Engineer: What is the target?

Analyst: It is a DUF2642 domain-containing protein from Bacillota, possibly just one domain of it. The site spans several strands, a bit of helix and a loop. All structures and effects here are computer predictions, unconfirmed by experiment.

Engineer: The target sequence is: MPWQEKIRFLIGQPVGISLTNGQGTSGVLCGTSDRKVLVIEYMYQDQFAMKQYDFYMIQDINGFPPCHNQQPLY

The starting binder, a nanobody, is: QVQLQESGGGLEQPGGSLRLSCATSGVTFSIFVMGWYRQAPGKQRELVATFVKEDRILYADFVEGRFTISRDNAKNTVYLQMNGLRPEDTAVYYCHANELDSDTLEVTEYWGQGTQVTVSS

The two are predicted to dock like this:
């Protein structure tokens, strides 16, 4: 899985995650566990949560470009 | 095996302060995420504040600048200074840590037993 090699360089940083179902999310990449990617996401109603995404649900993981029109974590 | 021990909880008045401590026993220089969650009765456990990697800190929005997370890396101990306490801060506060294997990037999660924080109404 090509995106797996990116994890070492993105760990601890804000990332965007595209899912195989066409949805996306973003958060701080924390590593993997039992073939899941762990991300701290902003949740609805003022909460952060550690979320897990199965490897098979992930299309790609990307960092945010510096000094572009994107913002970390929304 | 990593063990987490919380201390510093107790009863406080609104506007008061408490300092929570979480000490890690056992070995790990590879703790990558370490911080605090809380759970009030009948509610889901929620993140309060955490370190990610060496220098990234995340706070839940409800903290509103009232709590400060800090740590002593030599002791693998994390602190939560809680100021401006409110009755809605009443909860069991859990220390949480992730140990990262640098070769596989696998994470192991550890949880403490919790320390009660009660803020009178």
């Amino acid at each position: 899985m090509p995106w797996q090699e990116k994890i070492r360089f993105l760990i601890g940083q804000p990332v965007g995650i595209s899912l195989t179902n066409g949805q996306g999310t973003s958060g701080v990449l924390c590593g993997t566990s039992d073939r899941k990617v762990l991300v701290i996401e902003y949740m609805y109603q003022d909460q952060f949560a550690m979320k897990q995404y199965d490897f098979y649900m992930i299309q790609d993981i990307n960092g945010f470009p510096p000094c572009h029109n994107q913002q970390p974590l929304y | 095996q990593v063990q987490l021990q919380e201390s510093g909880g107790g009863l406080e008045q609104p506007g008061g302060s408490l300092r929570l401590s979480c000490a890690t026993s056992g070995v790990t220089f590879s703790i990558f995420v370490m911080g605090w969650y809380r759970q009030a009765p009948g509610k889901q456990r929620e993140l309060v504040a955490t370190f990610v990697k060496e220098d990234r800190i995340l706070y839940a929005d409800f903290v509103e600048g009232r709590f400060t997370i800090s740590r002593d890396n030599a002791k693998n101990t994390v602190y939560l200074q809680m100021n401006g306490l409110r009755p809605e801060d009443t909860a069991v506060y859990y220390c949480h840590a992730n140990e990262l294997d640098s070769d596989t990037l696998e994470v192991t999660e550890y949880w403490g037993q919790g320390t009660q924080v009660t803020v009178s109404s």

Numbering runs sequentially along each chain, not by an antibody scheme. Each step mutates the best design so far, the template. First, binder Glu106 in CDR3 rests against target Ser33 and hydrogen-bonds to the backbone of target Asp34. Does predicted binding survive Glu106Thr intact?

Analyst: No, it weakens, and the model cannot place the binder reliably. Threonine may be too short to stand in for glutamate. The template stays.

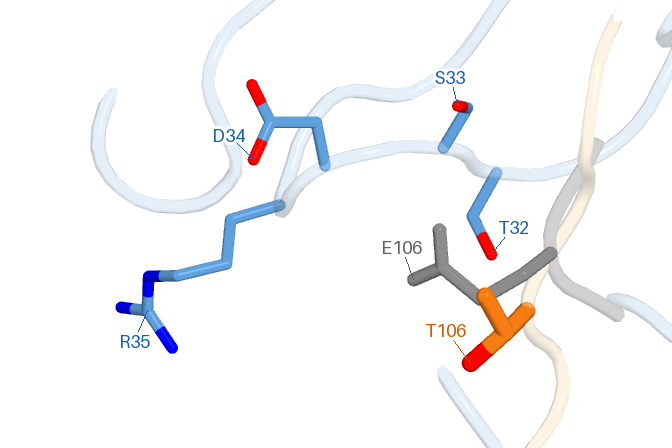
Glu106Thr near target Thr32, Ser33, Asp34 and Arg35, with the old side chain gray, the new one orange and the target blue. Only one of the repeated predictions is pictured each time, with dashes for its possible hydrogen bonds; a bond that most other predictions lack is treated as absent in the text.

Engineer: Binder Tyr59 in CDR2 grazes target Phe48. Binder Leu105 in CDR3 lies against target Ile7 and Arg8, its backbone hydrogen-bonded to target Thr32. Would Tyr59Ile/Leu105Asn be predicted to bind weaker or stronger?

Analyst: Probably neither, so the template stands. Both new residues keep the old contacts, although binder Glu46 loses target Gln47 and binder Ser102 loses its bond to target Arg8. Position 105 may tolerate change because its hydrogen bonds use the backbone.

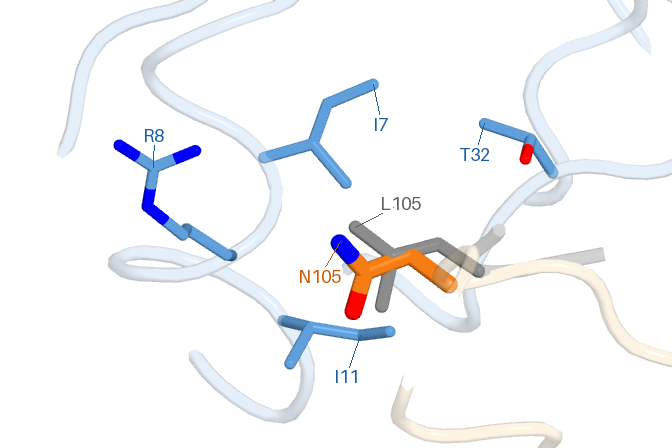
Leu105Asn beside target Ile7, Arg8, Ile11 and Thr32.

Engineer: Binder Arg56 in CDR2 hydrogen-bonds to the backbone of target Gly12 and lies across target Pro14 and Val28. Is Arg56Asn bad news for predicted binding?

Analyst: Yes, it's bad news, and it is dropped. The binder's placement becomes uncertain. Arginine combines a long nonpolar stem with a hydrogen-bonding tip, and asparagine probably lacks the reach for both jobs.

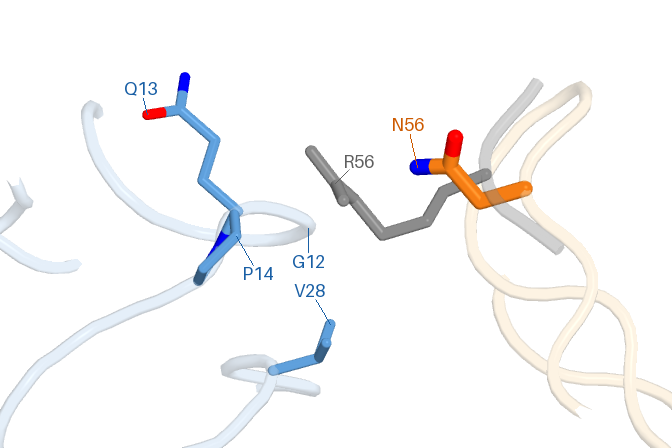
Arg56Asn beside target Gly12, Gln13, Pro14 and Val28.

Engineer: Binder Ser102 in CDR3 bonds through its backbone to target Arg8. If the template acquires Ser102Trp, which way does computed binding move?

Analyst: Probably nowhere, so serine stays. Tryptophan keeps that bond and reaches target Ile11, while binder Glu46 sits less closely against target Gln47. The added nonpolar contact apparently buys little.

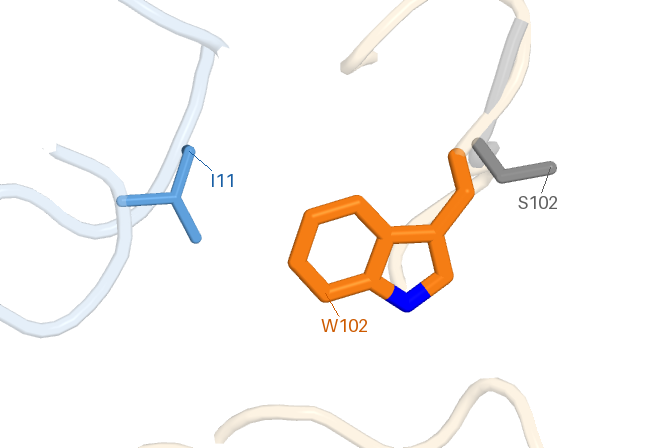
Ser102Trp beside target Ile11.

Engineer: Binder Arg56 spans target Gly12, Pro14 and Val28, and binder Leu58, also in CDR2, covers target Val28 and Ile40. Does modelled binding survive Arg56Tyr/Leu58Ile?

Analyst: No, it weakens, with no dependable arrangement of the complex, and the pair is discarded. Given the asparagine result I suspect the loss of arginine, but this step cannot separate the mutations.

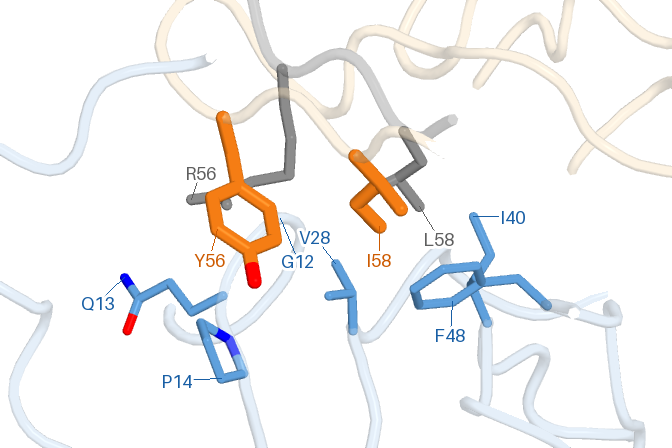
Arg56Tyr/Leu58Ile near target Gly12, Gln13, Pro14, Val28, Ile40 and Phe48.

Engineer: Binder Phe32 in CDR1 touches target Ile11, Gly12 and Cys30, and binder Leu105 meets target Ile7, Arg8 and Thr32. Is Phe32Asn/Leu105Val expected to bind weaker or stronger?

Analyst: Stronger, most likely, and it becomes the template. Binder Asn32 trades the ring's contacts for a hydrogen bond to the backbone of target Cys30. Binder Val105 keeps leucine's contacts and adds target Ile11, while binder Glu46 eases away from target Gln47. The mutations may complement each other, with valine covering the Ile11 that phenylalanine leaves, but neither can be credited alone.

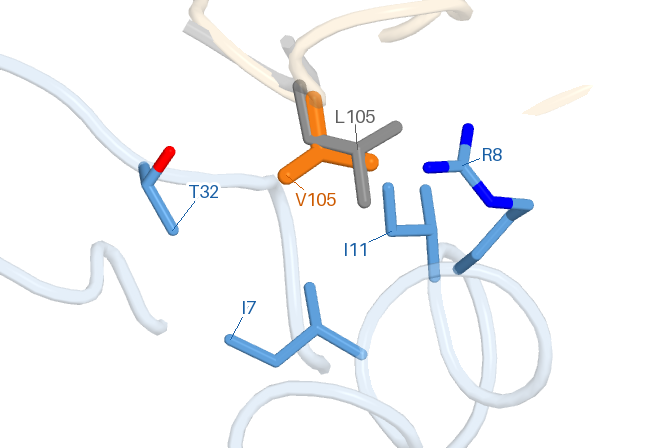
Leu105Val beside target Ile7, Arg8, Ile11 and Thr32.

Engineer: Binder Leu58 now touches target Val28, Ile40 and Phe48, and the backbone of binder Asp103 in CDR3 bonds to target Arg8. Is Leu58Ile/Asp103Gly bad news in the predictions?

Analyst: No, neither good nor bad, and the template holds. Isoleucine covers the same nonpolar patch, and glycine keeps the bond, which needs no side chain. That points further toward Arg56Tyr as the cause of the earlier decline.

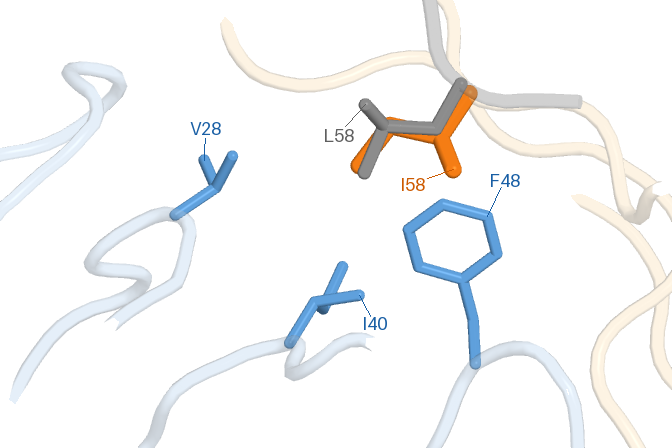
Leu58Ile beside target Val28, Ile40 and Phe48.

Engineer: In CDR3, binder Leu100 leans on target Ile11, and binder Glu106 touches target Ser33 and bonds to target Thr32 and Asp34. Where would Leu100Gly/Glu106Arg move predicted binding?

Analyst: Downward, most likely, so neither is kept. The model no longer settles on a position for the binder. Glycine removes a nonpolar side chain and may loosen the loop, while arginine reverses a charge near target Arg35. Either could be responsible.

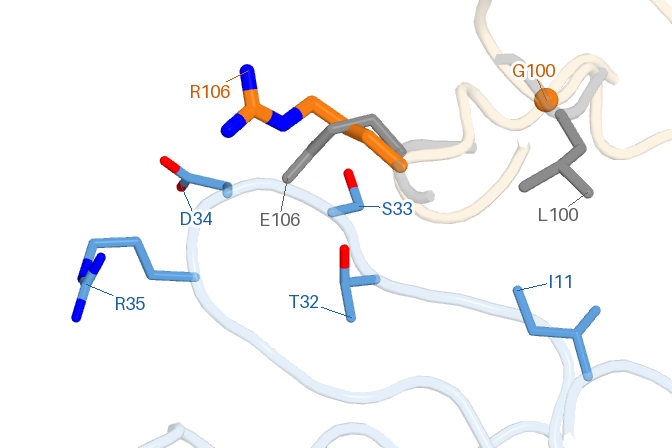
Leu100Gly/Glu106Arg near target Ile11, Thr32, Ser33, Asp34 and Arg35.

Engineer: Binder Leu58 still sits over target Val28, Ile40 and Phe48. Does computed binding survive Leu58Pro?

Analyst: No, it weakens, and leucine stays. The docking is unreliable. Unlike isoleucine, proline restricts the backbone and lacks an amide hydrogen, so it may distort CDR2 as well as cover less of the patch.

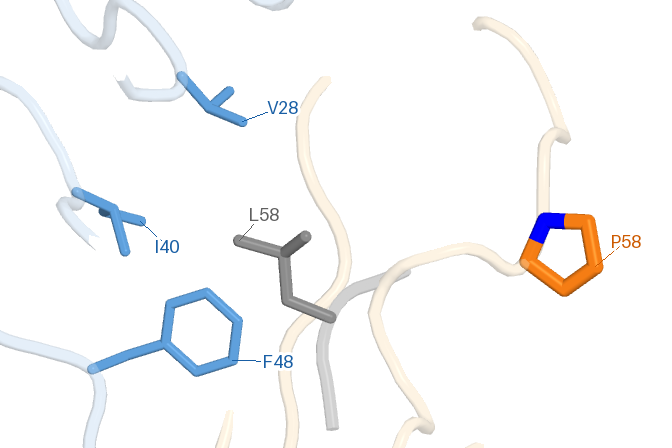
Leu58Pro laid onto the template's pose, beside target Val28, Ile40 and Phe48.

Engineer: Binder Val33 in CDR1 rests on target Cys30. Would Val33Ser be predicted to bind weaker or stronger?

Analyst: Weaker, most likely, with the binding geometry in doubt, so it is set aside. Cysteine is fairly nonpolar, and a small polar serine probably suits it less well than valine does.

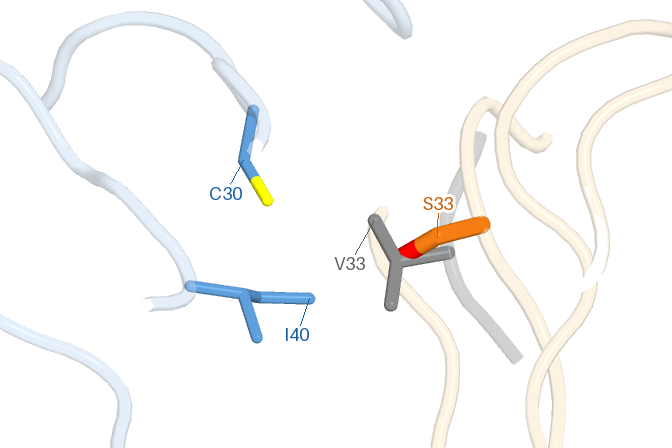
Val33Ser beside target Cys30 and Ile40.

Engineer: Binder Tyr59 only brushes target Phe48. Is Tyr59Phe bad news for modelled binding?

Analyst: No, neither good nor bad, and the template is unchanged. Phenylalanine makes the same faint contact, suggesting that the hydroxyl contributes little.

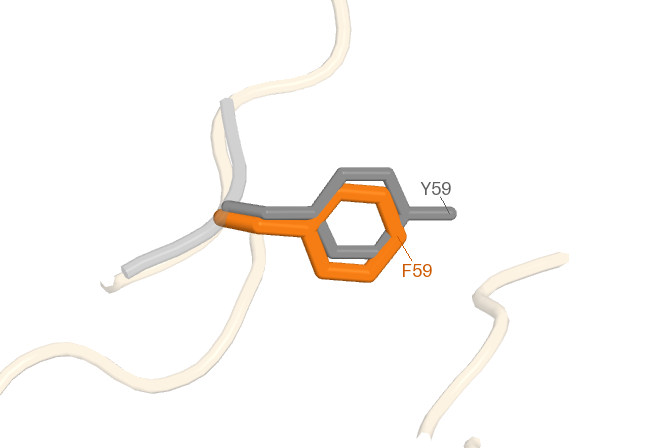
Tyr59Phe, with no target residue close enough to draw.

Engineer: If that same binder tyrosine, at the fringe of target Phe48, undergoes Tyr59Met, which way does predicted binding move?

Analyst: Upward, most likely, and this is the new template. Methionine also just skims target Phe48, so the contacts don't explain the gain.

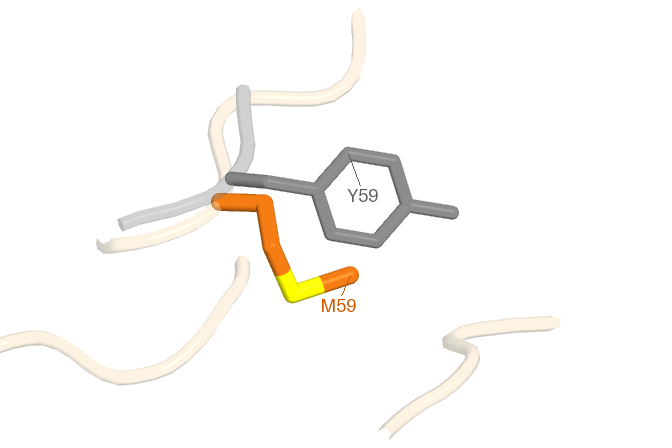
Tyr59Met, with no target residue near enough to show.

Engineer: Binder Val33 contacts target Cys30, and binder Arg56 contacts target Gly12, Pro14 and Val28. Does predicted binding survive Val33Tyr/Arg56Leu?

Analyst: No, it weakens sharply, leaving no trustworthy placement, and both are dropped. Tyrosine may crowd the surface around target Cys30, and leucine cannot supply arginine's hydrogen bond. Their shares of the loss are unknown.

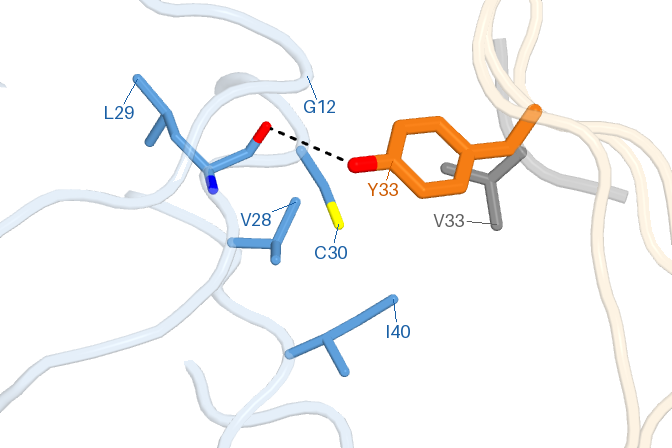
Val33Tyr beside target Gly12, Val28, Leu29, Cys30 and Ile40.

Engineer: Binder Asn98 in CDR3 makes only glancing contact with target Cys30 and Met50. Is Asn98Leu expected to bind weaker or stronger?

Analyst: Much stronger, most likely, and it becomes the template. Leucine settles against target Cys30, and a nonpolar side chain probably suits these sulfur-bearing surroundings better than an amide. The gain comes even though binder Lys53 leaves target Gly12 and binder Glu106 loses its bonds to target Thr32 and Asp34. So those bonds seem dispensable here, and may not explain the Glu106Thr result.

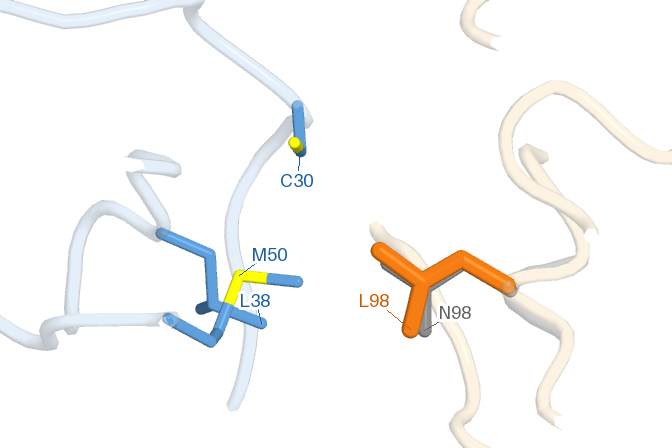
Asn98Leu beside target Cys30, Leu38 and Met50.

Engineer: Binder Met59 lightly touches target Phe48. Is Met59Trp bad news for computed binding?

Analyst: Yes, it's bad news, so methionine stays. Tryptophan only grazes target Asp46 and Phe48, while binder Lys53 regains target Gly12 and binder Glu106 regains its bond to target Thr32. Again, the contacts offer no explanation.

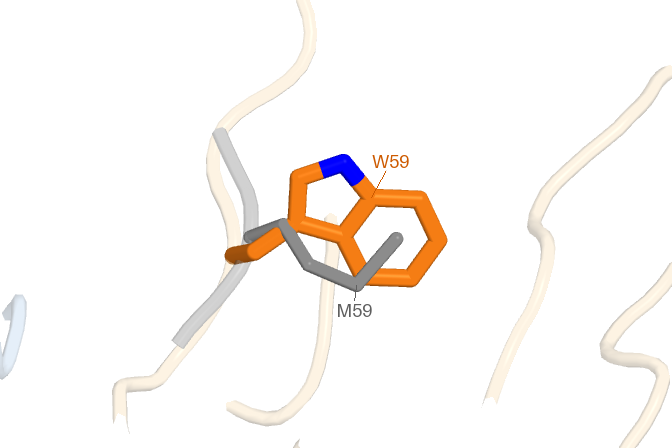
Met59Trp, with no target residue within drawing range.

Engineer: In CDR3, binder His96 just reaches target Met50. Binder Val107 lies on target Gly31 and pairs backbone to backbone with target Thr32. Where would His96Gln/Val107Ser move modelled binding?

Analyst: Downward, most likely, and the template remains. Glutamine keeps the faint contact, and serine keeps the backbone pairing but loses target Gly31. Gains by binder Leu47, Lys53 and Glu106, with target Ile40, Gly12 and Asp34 respectively, do not compensate. Losing valine's nonpolar, strand-favoring side chain may be the cause, though neither mutation appears alone.

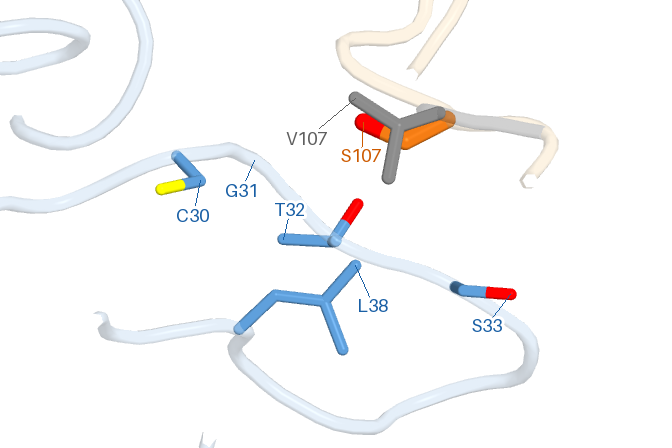
Val107Ser beside target Cys30, Gly31, Thr32, Ser33 and Leu38.

Engineer: Binder Asp103 bonds through its backbone to target Arg8. Does predicted binding survive Asp103Asn intact?

Analyst: Yes, intact but no better, so aspartate stays. Asparagine loses the bond and hardly meets target Arg8, suggesting that neither the bond nor the charge matters much.

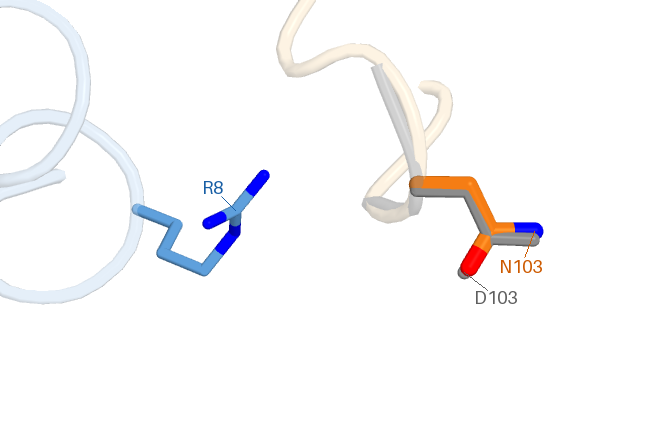
Asp103Asn beside target Arg8.

Engineer: Binder Val105 touches target Ile7, Arg8 and Ile11, with backbone bonds to target Thr32. Would Val105Pro be predicted to bind weaker or stronger?

Analyst: Roughly equal, so valine is retained. Proline lies against target Ile7 and Thr32 and keeps the backbone bonds, but gives up target Arg8 and Ile11. Binder Ser102 and Asp103 also lose their bonds to target Arg8, while binder Glu106 gains one to target Thr32. The pairing with Thr32 may matter more than the hold on the helix.

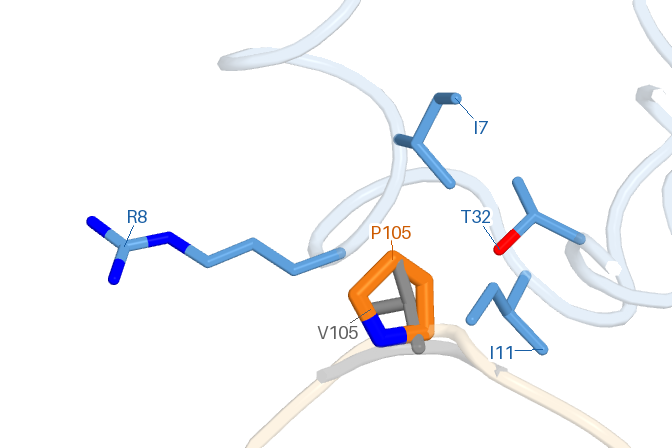
Val105Pro beside target Ile7, Arg8, Ile11 and Thr32.

Engineer: Which design comes out best overall?

Analyst: The one carrying Phe32Asn/Tyr59Met/Asn98Leu/Leu105Val. It is predicted to bind far better than the start, with a confidently modelled interface.

Its sequence is: QVQLQESGGGLEQPGGSLRLSCATSGVTFSINVMGWYRQAPGKQRELVATFVKEDRILMADFVEGRFTISRDNAKNTVYLQMNGLRPEDTAVYYCHALELDSDTVEVTEYWGQGTQVTVSS

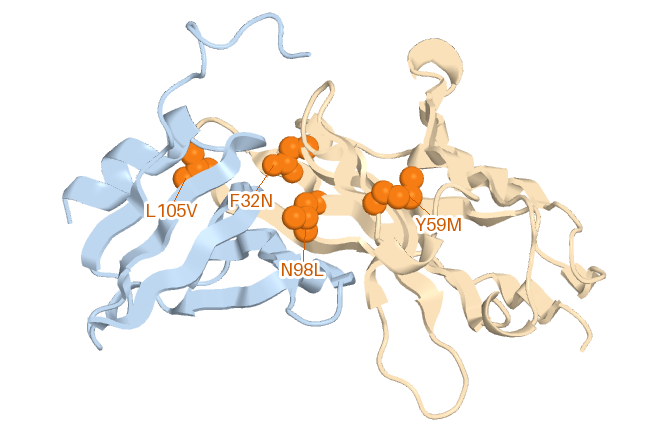
The whole final complex, with the target pale blue, the binder pale orange and the side chains that differ from the start as orange spheres.

Engineer: What does this target want from a binder?

Analyst: The predictions favor nonpolar side chains of moderate size around target Cys30, namely binder Val33 and Leu98, with binder Asn32 bonding to its backbone. They favor Arg56 reaching target Gly12, Pro14 and Val28, and leucine or isoleucine at binder position 58 over target Val28, Ile40 and Phe48. In CDR3 they favor backbone pairing with target Thr32 through Val105 and Val107, and keeping Leu100 against target Ile11, although evidence for these side chains comes largely from paired mutations.

Methionine at binder position 59 and glutamate at 106 are preferred for reasons that remain unclear, while 102, 103 and 105 tolerate variety. The predictions argue against replacing Arg56, and against proline at 58, serine at 33 and tryptophan at 59. Bulk at 33 and serine at 107 are also suspect.